Researcher: A target tyrosine stands out at this site, meeting the binder's first helix through both packing and backbone hydrogen bonds. The target is an Appr-1-p processing enzyme family protein from Brachyspira, and the design is an 86-residue minibinder.

Target: MIIYKTGNILETDSQCIVNTVNCEGYMGKGLAYQFKKAYPENEKAYIKACKTGQLAIGKVFLFEEDGKIIANFPTKDKWRLPSKMEYIKLGLSDLINKIIVKQIYSIAIPPLGSGNGGLNWEDVRKEIESSFYDLSEEIEVIVYEPAGNIQTNLKPKKAPKLSLSHYVVSKIESLLKYYNVKDKTYIRLQKSCYFFNHFYGKDYFDFKAYKYGPYSHDIEIVNKKINEYTLYYDIKDYNVLCNEIYKTIISKKIENELNNIENAIKLSSEYVNNIESNSELECLTTIMVLIKDYNYTIEEDIINGFKNWEFSKEKSRKFKEKDILNSINYLLNTNIISKGLLGYCLISN

Starting binder: MKYTKDDVEMMLGYRLAPLFLDDEDSPNQTQVDFDEDDIVVVVRQEDGTFSVYVQDDDGNFFQIGTFKDPDALLNFLADQYLDYFN

Co-folded model of the target and the binder:
């Protein structure tokens, strides 16, 4: 019987699972990486089979690991080159012979070479159905269909219009220092924009409490438009980006507001740049939320605010009383908060 | 400095926040690019679960996990990609 499913092929109950591969021995990204993690000895055997010719176009390589039979099915000769329907036809013929010899009664099959491989899914599906039609009463064939309605980032057809908020975010981004550059700045940008509100003296961005302290969706909306703008004009340099945005927003009516904004940009980016630890930024900004939005003005209330943080039960486990007190002292020493007769408050700018 | 798993969870948590907060203008999916050839898409389903999709060599998207709990999702993704961040 031939059955069509969606979902995680790696969770199949089938005896045999088809893993689509190239003939070069590369299994390091995406779905191939998931197979490597689930079946690490299969990856080693696959690499060896590529070198010895046991795996080649039209030659499926079977390997047994953890009670599964992995059918390494080459859909590409080289991993960056397109697939061909001939590769699929030859591979299916060899696969069928091997499943008969191995007495395999159930098999899970992914799309074979369709999509960016250059093959049409309907043509591949029909080839699978044709190849297994005569065996469908003797074996269970589960065909996993490609997921539909998955959107990826596309190059925009129209240049987005940028405004003052896009200047603020892009300028902060250009001034931020990254101690490890694999993060595309989501934490440090969010935290810097939170401090921007503080130094600017207004809620320019709308922040709310989140698992990791304050979060603003405004910044995600702004950053999405910035990314669309950079993709449209092929801009790689944030200094170029900031200058282009500045040219479009400058006017006589804005000049005084720009001075206040530039000062807040500088102060916020410098503050965050002096703090290497993302966990420390979380602790500091969580304290600020508790003081500003919850009116917790004494140490006991602030510490209990971490313990009772409704957006994550792990906050008190992550930050001990000592960590919170150290962060309060840091906020005091850096003039973000002051201690008056009624307790702590945010310093007005 | 070397990122811990908790650091990576926090980074991904901010990237996925639109899906977890379900604000009225938030999309029901978001894309996380680890590099140009390693794209992950997370979809918030109508039942409130989160489905994780990765690409095969042909660019087809396949589900590799479904999670009801945002913390479980973040733990899974951070574990999968800890080496990328370091």

Modeller: The structures and binding effects all come from a model, with nothing measured in an assay.

Researcher: The first round changes the binder by Y3V and M10Q. Y3 rests on target N180, and M10, in the first helix, on target I187, Y212, N278 and E282. What happens?

Modeller: Predicted binding holds level, so neither is kept. V3 still reaches N180, and Q10 hydrogen-bonds to E282 and the N278 backbone. This partly polar patch may accept either chemistry.

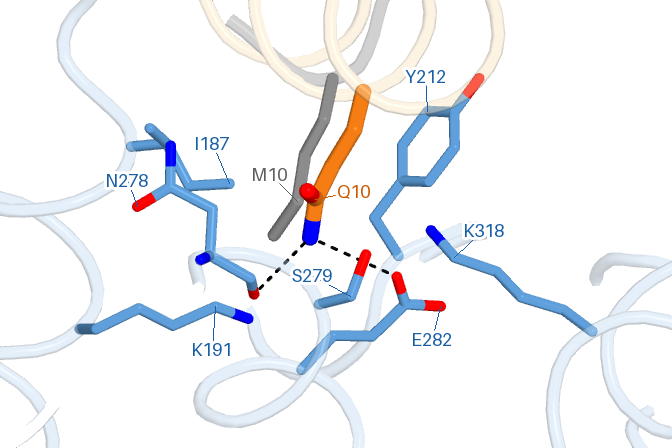
M10Q beside target I187, Y212, N278 and E282, with the old side chain gray, the new one orange and target residues blue. Each close-up shows one of several predicted models, with close polar atoms joined by dashes; the discussion ignores those that don't recur across predictions.

Researcher: What about Q80N? In the second helix, Q80 hydrogen-bonds to target Y33 and Q34.

Modeller: Binding is expected to stay about the same, and the starting design stands. N80 makes both bonds, so the shorter amide apparently reaches far enough.

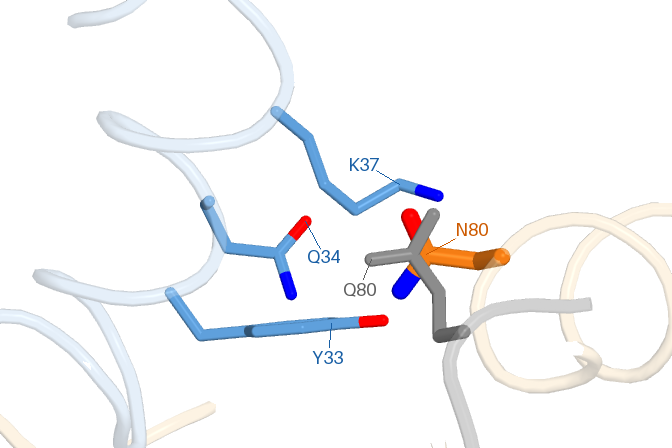
Q80N near target Y33, Q34 and K37.

Researcher: Next are M10V, at that patch around target I187, and Q63T, where the fourth strand touches target G7.

Modeller: The pair is predicted to make little difference and is dropped. V10 retains only I187 and Y212, while T63 still meets G7. Methionine's longer reach seems dispensable.

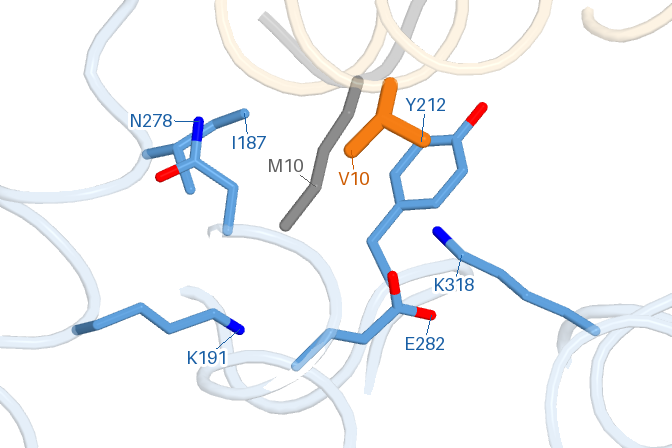
M10V near target I187, Y212, N278 and E282.

Researcher: And F85W? Near the binder's end, F85 lies against target K182 and bonds through its backbone to N180.

Modeller: It is predicted to diminish binding. The pose shifts, W85 meets target K236, and binder M10 leaves target I187 and Y212. The larger ring may not fit the original arrangement, and F85 stays.

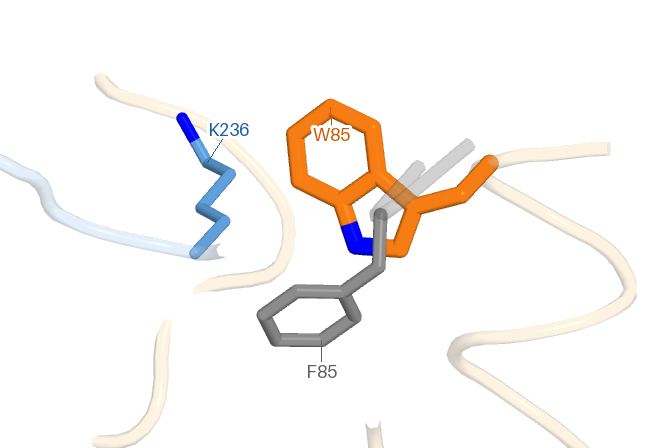
F85W near target K236, with the old binder laid onto the new pose.

Researcher: D38F changes a second-strand aspartate that sits against target K29. How does it fare?

Modeller: This is predicted to boost binding, giving the best design so far. F38 keeps K29 and adds target G30 and Y33. The ring probably covers this surface better than a small, charged group that is costly to bury.

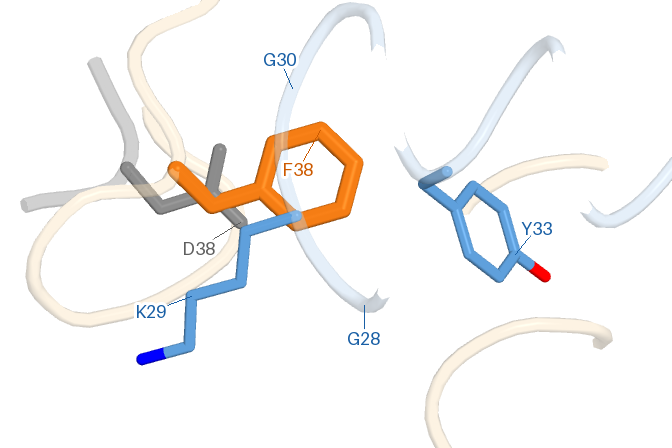
D38F beside target K29, G30 and Y33.

Researcher: With F38 carried forward, what does Q63E do at the contact with target G7?

Modeller: The model expects diminished binding, so Q63 stays. E63 still touches G7, and that contact doesn't explain the loss. Since threonine is tolerated alongside M10V, the negative charge may be the problem.

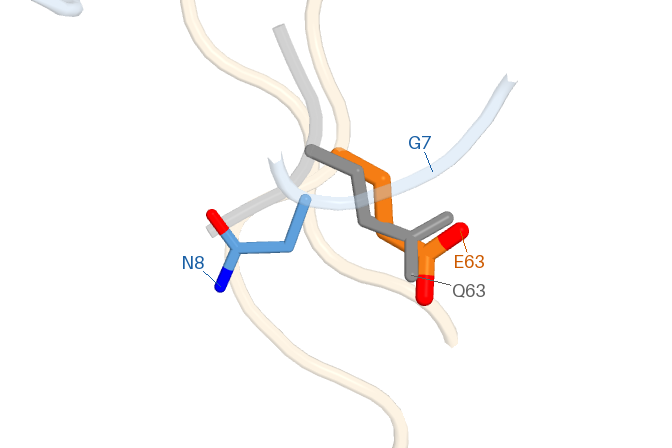
Q63E beside target G7 and N8.

Researcher: Now A17I with E36K. In the first helix, A17 nestles against target Y210 and Y215, while the backbone of loop residue E36 bonds to target K29.

Modeller: Together they are predicted to diminish binding and are discarded. I17 keeps both tyrosines, but binder G13 and Y14 lose hydrogen bonds, and K36 finds no lasting partner. Crowding of the helix or repulsion from K29 could be responsible.

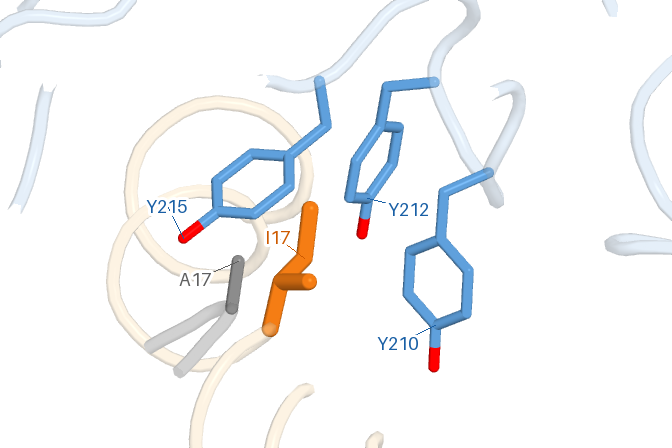
A17I near target Y210, Y212 and Y215.

Researcher: What of D35E and F61A, both in strands? D35 forms a salt bridge with target K29. F61 lies on target I150 and T152 and pairs its backbone with A147.

Modeller: Predicted binding diminishes, so both are dropped. E35 only grazes target K182, and A61 retains just I150. Losing either the salt bridge or the ring's packing and strand pairing could account for it.

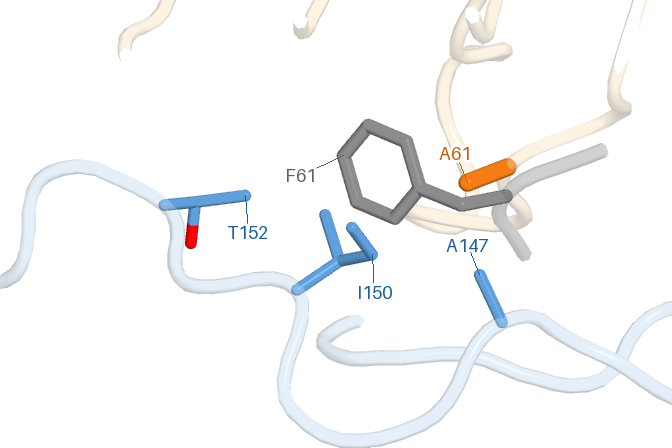
F61A near target A147, I150 and T152.

Researcher: Then come Y14F and L21E. Y14 sits among target I187, Q190, Y210 and Y215, hydrogen-bonding to K191 and the backbones of Y212 and P214. L21, in a loop, leans on target Y210 and Y215.

Modeller: The pair is expected to diminish binding and isn't kept. F14 fills the same pocket without those bonds. E21 trades the tyrosines for a salt bridge with target K208, which binder D23 loses. The missing hydroxyl and the lost leucine packing are both plausible causes.

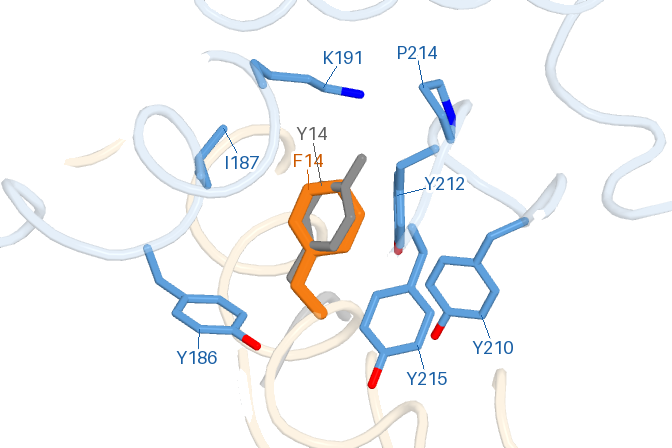
Y14F among target K191, Y210, Y212, P214 and Y215.

Researcher: How about G13D with L21I? The backbone of G13, in the first helix, bonds to target Y210, and L21 touches that tyrosine and Y215.

Modeller: They are predicted to diminish binding greatly, so both are left behind. Neither new residue holds a contact, and binder E9 loses its bond to target Y212. Glycine may let the helix approach closely, though isoleucine's branching could also contribute.

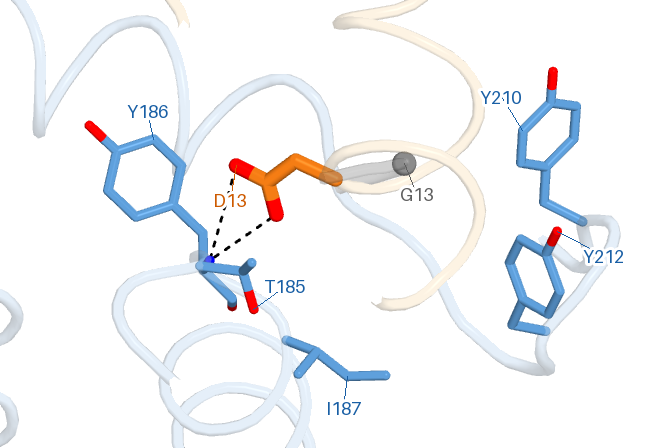
G13D near target Y186, I187, Y210 and Y212.

Researcher: Next, E9D and L74K. E9 makes that backbone bond to target Y212, and L74, in the second helix, just brushes target K211 and Y212.

Modeller: Computed binding is essentially unchanged, and the best design so far stands. D9 preserves the bond, which needs no particular side chain. K74 comes near the like charge of K211, perhaps with room to avoid much penalty.

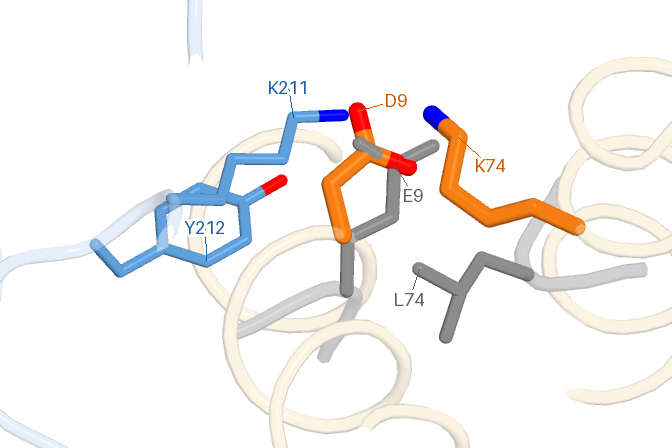
E9D and L74K near target K211 and Y212.

Researcher: And R15L, where the first helix rests on target Y186?

Modeller: It is predicted to diminish binding, so R15 remains. L15 touches target K184, T185 and Y186, but binder Q29 and E36 lose hydrogen bonds elsewhere. The local contacts offer no clear explanation.

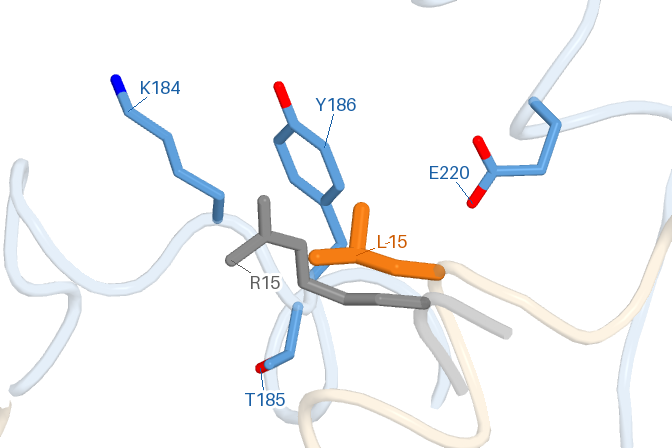
R15L near target K184, T185, Y186 and E220.

Researcher: What about F62M with Q80N? On the fourth strand, F62 contacts target L31, P110 and P111. Q80 now bonds only to target Q34.

Modeller: The combination is predicted to boost binding, and both are carried forward. M62 keeps L31 and P111, gives up P110, and reaches target Y144 and P146. N80 bonds to target Y33 and Q34 and touches K37. Flexible methionine may follow this hydrophobic surface better. Q80N alone is neutral in the starting design, but that lacks F38, so neither change can take sole credit.

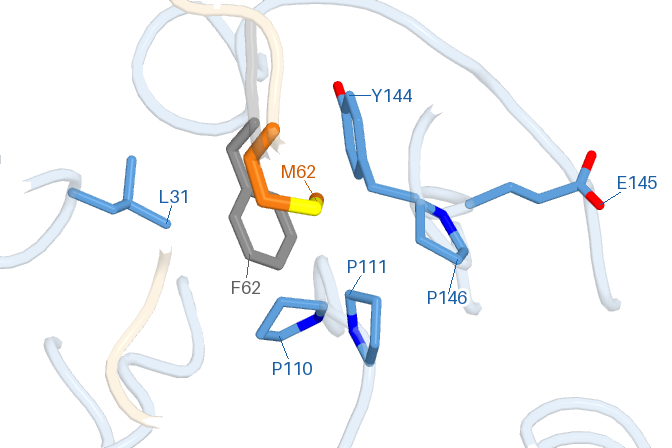
F62M among target L31, P110, P111, Y144 and P146.

Researcher: On that design, what do Y3L and Q63E do? Y3 now only skims target D183, and Q63 still meets target G7.

Modeller: Predicted binding diminishes sharply, and neither is kept. L3 settles on target Y186 and E63 stays on G7, while binder E9, D57 and N80 lose polar contacts. Q63E is already unfavorable alone, so it probably contributes, but the share due to Y3L is unknown.

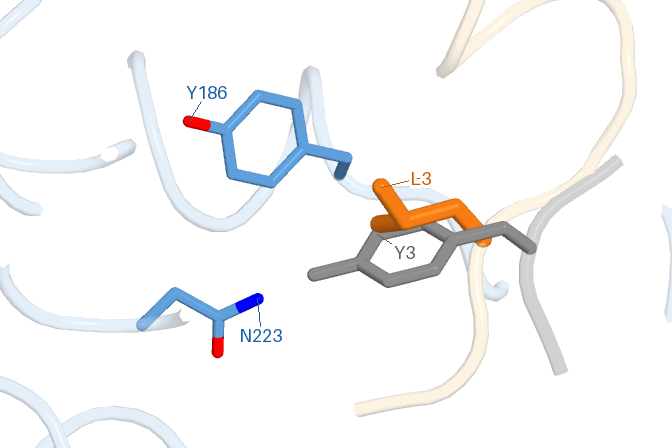
Y3L near target Y186 and N223, with the old binder laid onto the new pose.

Researcher: Which design is best overall?

Modeller: The one carrying D38F, F62M and Q80N. Together they are predicted to boost binding greatly over the start, with a confidently modelled interface.

Final binder: MKYTKDDVEMMLGYRLAPLFLDDEDSPNQTQVDFDEDFIVVVVRQEDGTFSVYVQDDDGNFMQIGTFKDPDALLNFLADNYLDYFN

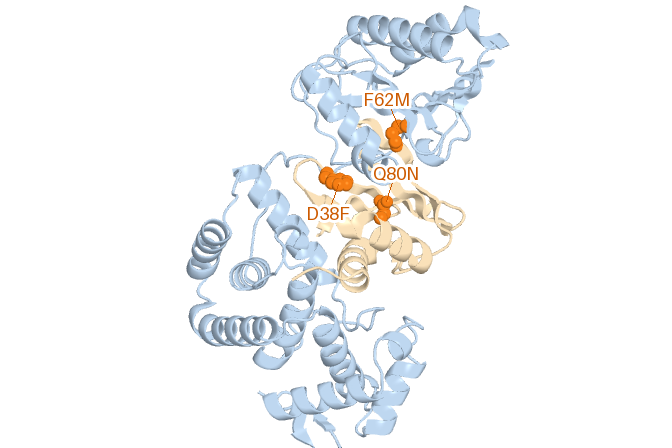
The final complex, with the target pale blue, the binder pale orange and side chains that differ from the start as orange spheres.

Researcher: So what does this target want from a binder?

Modeller: The predictions favor a first helix seated closely against target Y210, Y212 and Y215, with small residues at binder positions 13 and 17, a hydrogen-bonding tyrosine at 14 and leucine just beyond at 21. Those preferences are inferred from paired changes. Arginine is preferred to leucine at 15, while positions 9 and 10 tolerate some variation.

Along the binder's strands, they favor an aromatic ring at 38 against target K29, G30 and Y33, and probably aspartate at 35 and phenylalanine at 61. Flexible, hydrophobic methionine at 62 does well together with asparagine at 80 in the second helix. They argue against glutamate at 63, tryptophan at 85, and added bulk or charge where the first helix meets the target's tyrosines.